# A nanobody interface on a HAD family hydrolase

The target was a haloacid dehalogenase (HAD) family hydrolase from Erysipelotrichales, possibly a single domain of the full protein. Its binding site combined a polar loop, a helical face rich in phenylalanine, and neighbouring strands.

Target sequence: MKILISDLDGTIYRNKNVLAPDLKKLNEFIVENMLVIATGRNEFSFSFFTNQFDLSYSYVILCNGALIKDKNHQTIIQHSFNKIDDILQIFKIIDQFQKYQISVSLSFEDGILNFPKYQSKFYEQIKTNLNYGVIGIAIEIVNCSIAVVDKLYQQLPKDLSFCVERNNQYIDIIPKGISKKSAIIELMNKYNFNKNDIYMIGDYYNDLSMFEINDNSFIINNDIEELNNSAKYVVDSICDCIDIINNENNIKK

The binder was a nanobody (VHH) of 124 residues.

Starting sequence: DVQLVESGGGLVQPGGSLRLSCAYSGSTSDIDIMDWYRQAPGKERELVAGIRFPEGGYADSTNYADSVKGRFTISRDSAKNTVYLQMNSLKPEDTAVYYCNAKYFGYLSPKEYWGQGTQVTVSS

Backbone model:
């Protein structure tokens, strides 16, 4: 039995589409194997996606590793922020960007709370909600250049009880020590998965941590040489990835 | 937010043609897919045709329910912010309220929008 860990955006979902051959290959693969989706999306956003596409999976790693659920939406593992005062410092920095429209999303195990036009008057509401087990925070500066997002990212503290990651126009705040890699390790320990049966495919910097697990790593071909060099295989699609996995099994015999 | 306004429904004889229009407005960059659905009396709403709005200059891709393939064509005029459903060789079983639908698969906050619907009646 093989276990494919796949990113969603930029890997399965590309150019606003899921290719029919990829979907067919994934659904064939899961008949005798496991598919684990590893995404920065919260459960609300992920569920909306899976309601549109006929994609079967075994587990989903949500919020960049902070939440793991099974195919029946049961929580396997969750991690929330543990030092609320550290998180509140983020909002003091965001207040310096008030000339822009700032969207803030708080993710919970069972829901989300959105502030599509965050203002400092919402600070007390955010502070109150941080006490209910927030597992992820996402920030978007709406209708601005990437340079403005870069400026906000650079000003955020890096040595507190959280990690800060970029995802294009989004800034993801994640509990410290949590990543796609840490979530995969937690699944391996919980279900005694063999490290050598794990295969991983992604497309971007937030996928690089999971490639530290083993050499069964695949990246979607892109213009960034650093990313293409981060994995053993560069492929054009999920289909290519699965074909290589199946061919390696045939050679091994 | 996205607003959707359907038009072009009406009464037509079997074998006839109609063209439905869906004008979309508002936050139009928040549209990834537009679909036509239909709902006949006493039946569940069903997908009829869809069109994807790809990025990077790629051509739109389309999909159709088996019951309408070869008879219906979905298309888009991005300059007019309008999606069309050309319905040819109409049959009585095509009688339904037709709904325009738009979906946005946003990373944090996905959204779905519906029009009010337009009635299509195929009878002699």
């Amino acid at each position: 039995m093989k276990i494919l860990i796949s990113d969603l955006d930029g890997t399965i979902y590309r150019n606003k589409n899921v290719l029919a051959p990829d979907l067919k290959k994934l659904n064939e693969f899961i008949v005798e194997n496991m598919l684990v989706i590893a995404t920065g999306r919260n459960e609300f956003s992920f569920s909306f996606f899976t309601n549109q596409f006929d994609l079967s999976y075994s587990y989903v790693i949500l919020c960049n590793g902070a939440l793991i659920k099974d195919k029946n939406h049961q929580t396997i593992i969750q991690h929330s922020f543990n030092k609320i005062d550290d998180i509140l410092q983020i909002f003091k920095i965001i207040d310096q960007f008030q000339k822009y429209q700032i969207s803030v999303s708080l993710s919970f195990e069972d829901g989300i709370l959105n502030f599509p036009k965050y203002q400092s008057k919402f600070y007390e509401q955010i502070k109150t909600n941080l006490n209910y087990g927030v597992i992820g925070i996402a920030i978007e500066i709406v209708n601005c250049s990437i340079a403005v997002v870069d400026k906000l990212y650079q000003q955020l503290p890096k040595d507190l009880s959280f990690c800060v990651e970029r995802n294009n126009q989004y800034i993801d705040i994640i509990p410290k020590g949590i990543s796609k890699k840490s979530a995969i390790i937690e699944l391996m320990n919980k279900y005694n998965f063999n490290k050598n049966d794990i295969y991983m495919i992604g497309d971007y910097y937030n996928d690089l941590s999971m490639f530290e697990i083993n050499d069964n790593s695949f990246i979607i071909n892109n213009d960034i040489e650093e990313l293409n060099n981060s994995a053993k295989y560069v492929v054009d699609s999920i289909c290519d990835c699965i074909d290589i996995i199946n061919n390696e099994n045939n050679i091994k015999k | 937010d996205v607003q959707l306004v359907e038009s072009g429904g009406g009464l037509v004889q079997p074998g006839g043609s109609l063209r439905l229009s869906c004008a979309y407005s508002g936050s139009t960059s928040d549209i990834d897919i537009m679909d036509w659905y239909r709902q006949a009396p006493g039946k569940e709403r069903e997908l009829v045709a869809g069109i994807r709005f790809p990025e990077g200059g790629y051509a739109d891709s389309t999909n159709y329910a088996d019951s309408v393939k070869g008879r219906f064509t979905i298309s888009r005029d991005s300059a007019k912010n309008t999606v069309y459903l050309q319905m040819n060789s109409l049959k009585p079983e095509d009688t339904a309220v037709y709904y325009c639908n738009a979906k946005y698969f946003g990373y944090l906050s996905p959204k779905e929008y519906w029009g009010q619907g337009t009635q299509v009646t195929v009878s002699s």

All structures and binding outcomes here were computed, and none was measured. Residues are numbered sequentially along each chain, not by an antibody convention. Each mutant was built from, and compared with, the best design so far, called the incumbent. Mutations always refer to the binder.

## The helical face and the polar loop

P110M replaced a CDR3 proline that rested against the target's F44, S45 and F48. The prediction was a large loss in affinity, and the starting design was retained. The mutant could not be placed reliably on the target. Proline restricts the backbone, so its removal may have loosened the loop.

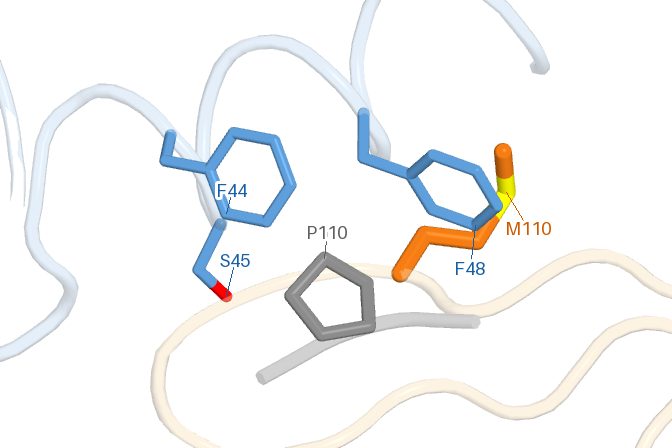
P110M laid onto the earlier design's pose, with the old side chain in gray, the new one in orange and target residues F44, S45 and F48 in blue. Dashes in these pictures mark polar contacts in a single prediction; the text follows the consensus of the predictions, so the two can differ.

Y58E changed a CDR2 tyrosine that lay against the target's N15. With this mutation, the binder was expected to bind more tightly, and it became the incumbent. The glutamate formed a hydrogen bond to N15, suggesting that a smaller polar side chain suited this loop better than an aromatic ring.

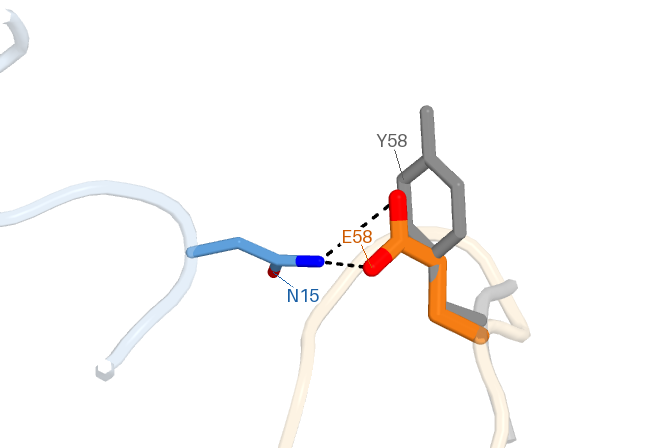
Y58E beside target residue N15.

P110M was then made in the E58 background, where the proline still touched the target's F44, S45 and F48. This sequence was predicted to bind far more loosely and was set aside. Again no dependable binding mode emerged, so the change in CDR2 had apparently not helped to accommodate the methionine.

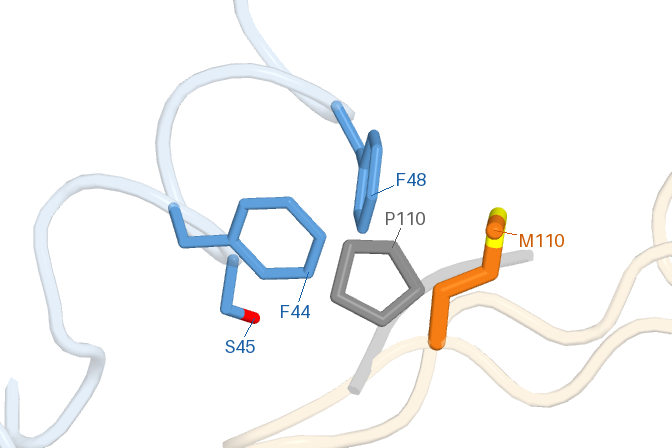
P110M beside target residues F44, S45 and F48.

The next mutant combined R52Q, L108I and P110M. In CDR2, R52 had hydrogen-bonded to the target's N17. In CDR3, L108 had contacted the target's S105, A138 and Y170 and made a backbone hydrogen bond to N42, while P110 lay on the helix. The model indicated an affinity gain, and all three mutations were carried forward.

The binder's Q52 now hydrogen-bonded to the backbone of target V18 and touched F53. I108 lost the N42 bond but extended its contacts to the target's S103, I139 and E140, and M110 kept the proline's partners. Elsewhere, binder I33 reached target F53, P54 reached N17 and E55 formed a backbone bond with N15, while K103 stopped leaning on target Q52. Broader packing may have helped, but no single mutation could be credited. Methionine's acceptability at 110 apparently depended on one or both accompanying changes.

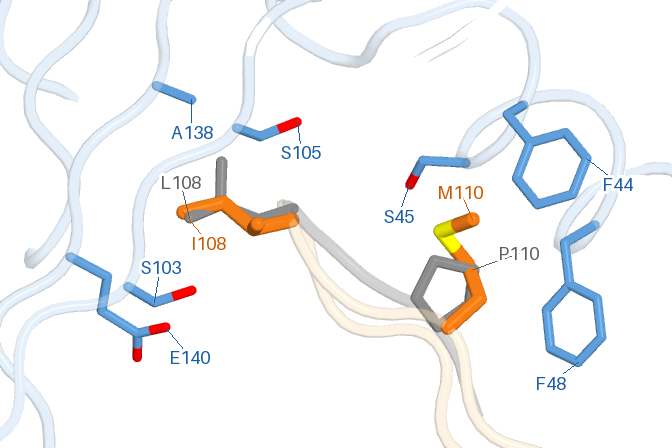
L108I and P110M among target residues F44, S45, F48, S103, S105, A138 and E140.

M110L exchanged that methionine, still against the target's F44, S45 and F48, for a branched side chain. Affinity was expected to decrease, so M110 stayed. Leucine touched the same residues, but the binder's G106 lost its backbone hydrogen bond to S45. The less flexible leucine may have displaced the loop.

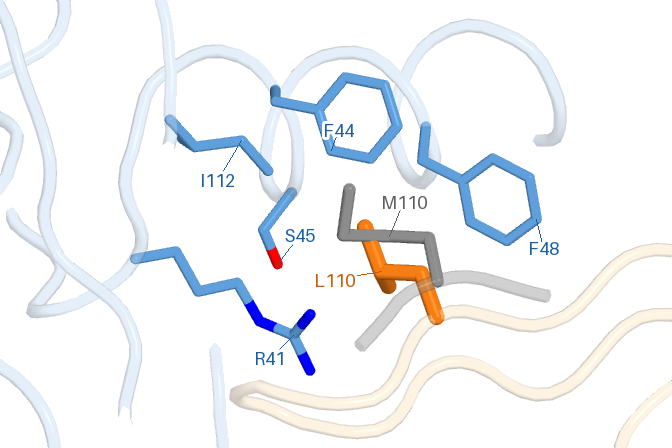
M110L with target residues R41, F44, S45, F48 and I112.

## CDR1 and the end of the helix

D35Y altered a CDR1 aspartate that hydrogen-bonded to the target's Q52. The computed outcome was a large loss in affinity, and the aspartate was kept. Tyrosine preserved the bond and binder K103 regained packing against target Q52, but I33 lost its contact there and framework residue S61 lost a hydrogen bond to target N17. The bulky ring probably disturbed the surrounding fit.

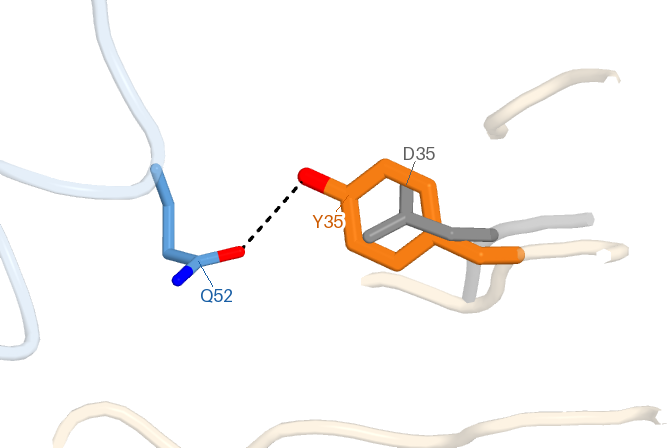
D35Y beside target residue Q52.

I33V shortened a CDR1 side chain that touched the target's Q52 and F53. With valine, tighter binding was predicted, and this mutant became the incumbent. V33 touched only Q52, and the binder's E55 lost its salt bridge to target K16. These contact changes did not explain the gain.

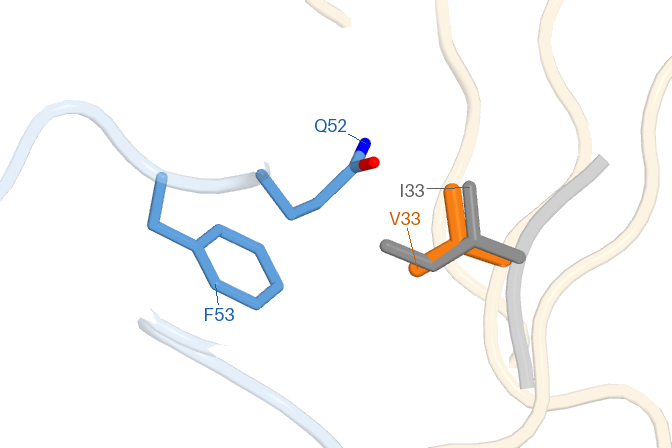
I33V beside target residues Q52 and F53.

## Contacts across the three CDRs

S29P, V33R and Y107F were introduced together. In CDR1, S29 had made a backbone hydrogen bond to target K16, and V33 had touched target Q52. In CDR3, Y107 had nestled against the target's G40, R41, Y170 and D172, hydrogen-bonding to D172 and the G40 backbone and, through its own backbone, to S45. The sequence was predicted to bind much more loosely and was discarded. Its position on the target was uncertain. Loss of the tyrosine hydroxyl, a constraining proline or a bulky charge at 33 could each have contributed.

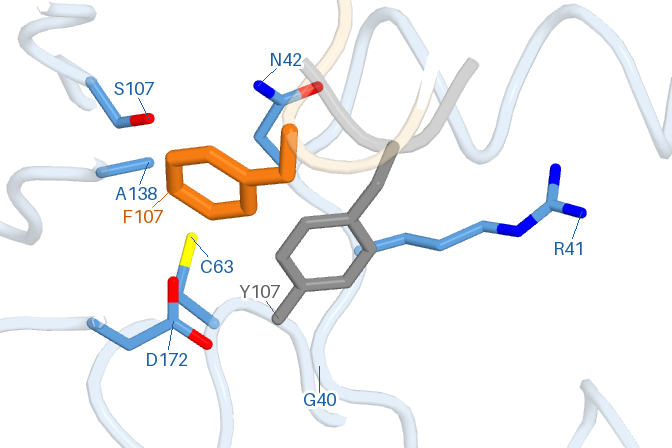
Y107F with target residues including G40, R41, N42 and D172.

V33G, D35S and Q52H followed. The binder's V33 and D35 had both engaged target Q52, while its own Q52 had contacted target F53 and the V18 backbone. The calculation signalled a large affinity loss, leaving the incumbent in place. No credible complex was obtained, perhaps because several supports around the end of the helix changed at once.

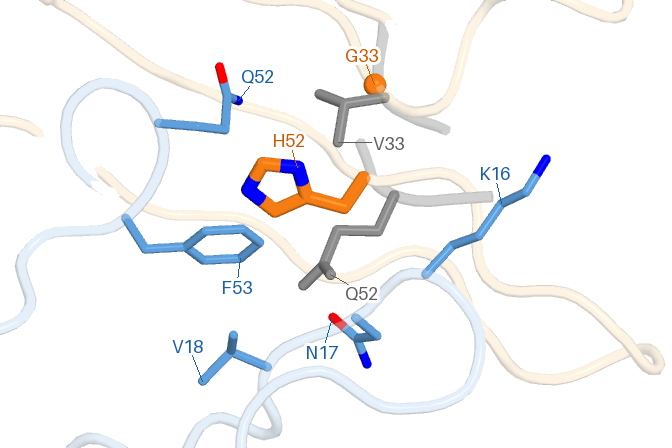
Q52H and V33G with target residues K16, N17, V18, Q52 and F53.

Another mutant carried I31L, Y107H and I108N. I31, in CDR1, had only grazed target K16, whereas Y107 held its hydrogen-bond network and I108 covered the target's S105, A138, I139, E140 and Y170. Affinity was expected to fall sharply, and none of these mutations was retained. The model found no convincing placement. Histidine may have been too short to replace tyrosine, and asparagine too polar to replace isoleucine.

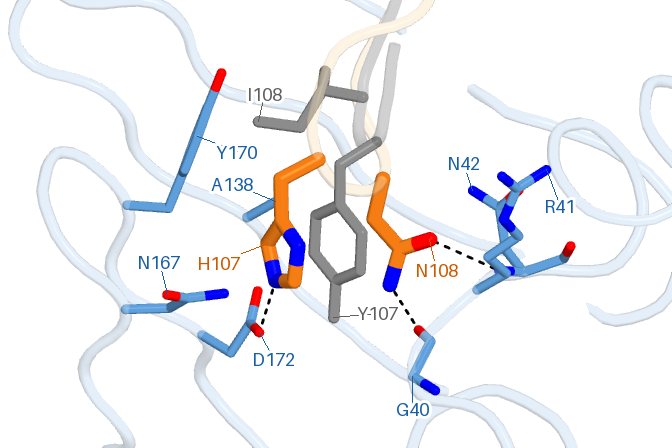
I108N and Y107H with target residues including G40, R41, A138, Y170 and D172.

G106P replaced a CDR3 glycine whose backbone hydrogen-bonded to the target's R41 and S45. The prediction pointed to a severe loss in affinity, so glycine remained. The bound arrangement was unresolved. Proline lacks a backbone amide hydrogen and cannot adopt many conformations open to glycine, and either difference could have disrupted these bonds.

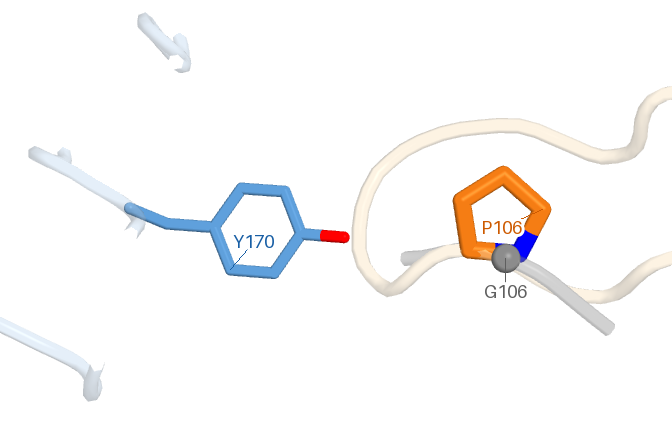
G106P near target residue Y170.

## The N15–N17 loop and the CDR3 contacts

P54T changed a CDR2 proline lying against target N17. With threonine, the binder was expected to bind far less tightly, and the proline was kept. T54 still touched N17, and target K16 regained a backbone bond from I31 and a salt bridge from E55. However, the binder's Q52 lost its bond to the V18 backbone. Proline may have held CDR2 in a shape that mattered more than the recovered contacts.

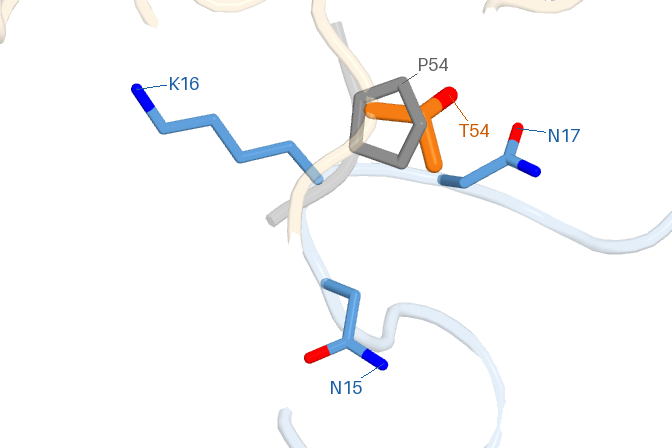
P54T beside target residues N15, K16 and N17.

D32E, K103R and Y107W each enlarged a side chain while preserving its general character. D32, in CDR1, had formed a salt bridge with target K16 and a hydrogen bond with Y13. K103, in CDR3, had touched target F48 and hydrogen-bonded to target Q52, and Y107 had bonded to G40 and D172. This sequence was modelled as binding much more loosely and was dropped. It had no well-defined position, possibly because at least one site could not take the added size.

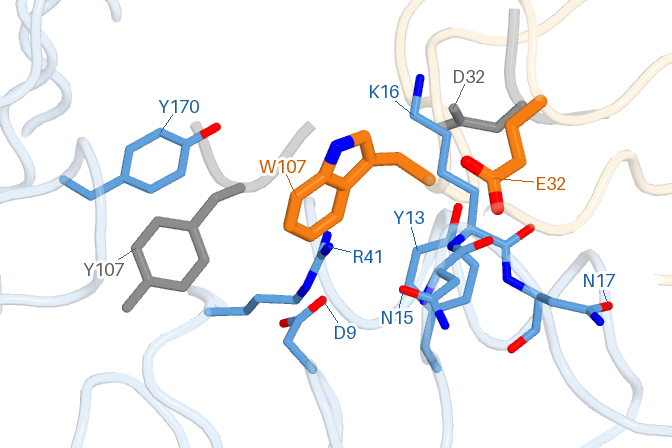
Y107W and D32E laid onto the earlier design's pose, with target residues including D9, Y13, K16, R41 and Y170.

E58T replaced the CDR2 glutamate, which by now hydrogen-bonded to target N17. The model suggested no real change in affinity, and E58 stayed. Threonine only brushed N17, so neither the charge nor the bond seemed essential. The earlier gain at this position may have owed more to removing tyrosine.

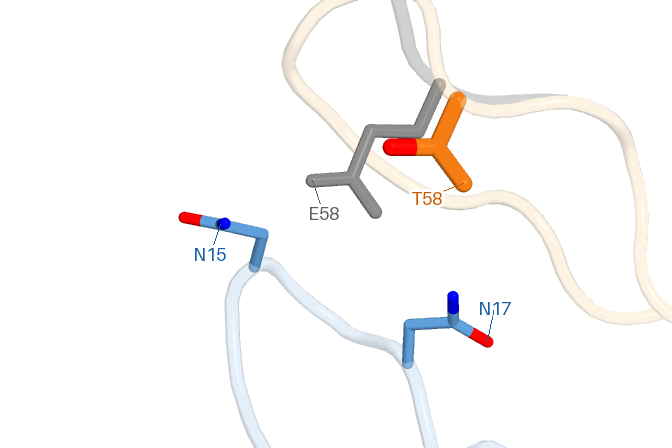
E58T beside target residues N15 and N17.

D35T, K103Y and Y107R altered both binder residues that hydrogen-bonded to target Q52, along with the tyrosine bonded to G40 and D172. Predicted affinity decreased steeply, and the incumbent stood. No trustworthy complex was found. Arginine might in principle pair with D172, but it could also be repelled by target R41, and its effect was inseparable from the other mutations.

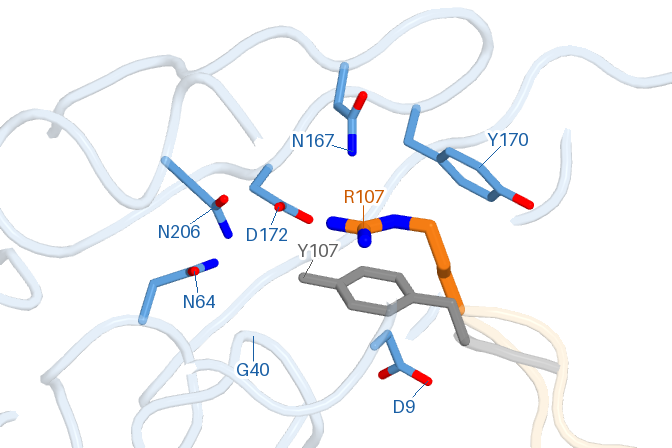
Y107R with target residues including D9, G40, N64, Y170 and D172.

P54A, F105R and I108L were also combined. P54 had touched target N17, and I108 the strands around A138. In CDR3, F105 had sat among the target's Y13, F48, F49, Q52 and F53, with a backbone bond to R41. A large loss in affinity was predicted, and the mutant was rejected. It could not be positioned with confidence. Placing a charge in the aromatic cluster was a plausible cause, although the other changes could have contributed.

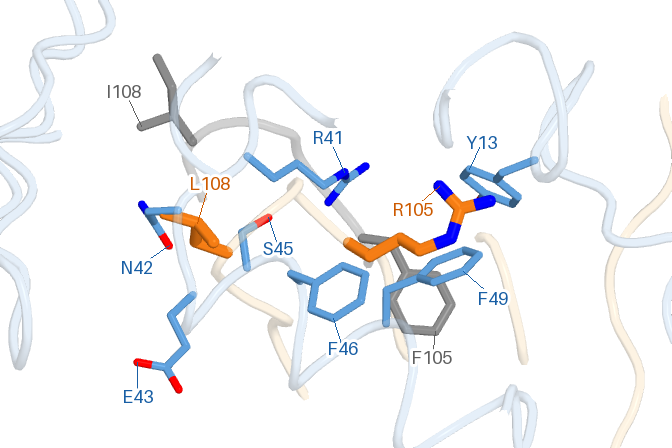
I108L and F105R laid onto the earlier design's pose, with target residues including Y13, R41, N42, S45 and F49.

## The interface as a whole

The best design carried I33V, R52Q, Y58E, L108I and P110M. Its interface was modelled with confidence, and it was predicted to bind far more tightly than the starting nanobody.

Final sequence: DVQLVESGGGLVQPGGSLRLSCAYSGSTSDIDVMDWYRQAPGKERELVAGIQFPEGGEADSTNYADSVKGRFTISRDSAKNTVYLQMNSLKPEDTAVYYCNAKYFGYISMKEYWGQGTQVTVSS

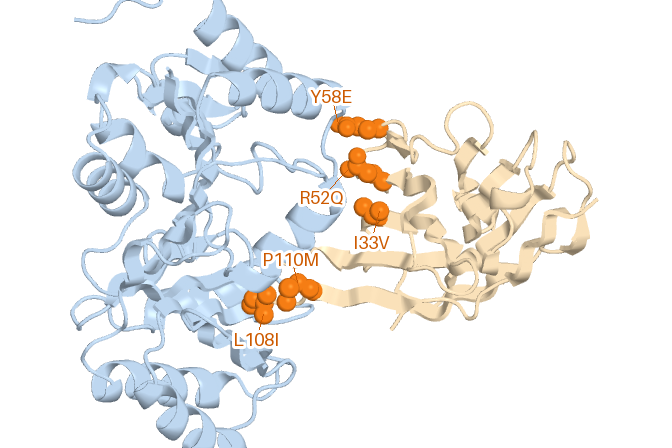
The final complex, with the target in pale blue, the binder in pale orange and the side chains that differ from the start as orange spheres.

The predictions favored an interface carried by CDR3: aromatic F105 among the target's phenylalanines, glycine at 106 for backbone bonding, Y107 reaching G40 and D172, and hydrophobic I108 against the strands. Of these, only G106 was tested alone, so the other preferences remain inferences. At 110, methionine was preferred to leucine, but it replaced proline successfully only alongside R52Q and L108I.

Around this core, the models favored valine at 33 and aspartate at 35 facing target Q52, proline at 54, and polar glutamate or threonine at 58. They also retained the binder's D32 paired with target K16, and its Q52 bonded to the V18 backbone. They argued against a bulky ring at 35, proline at 106 and threonine at 54 and, less directly, against replacing Y107 or putting a charge at 105.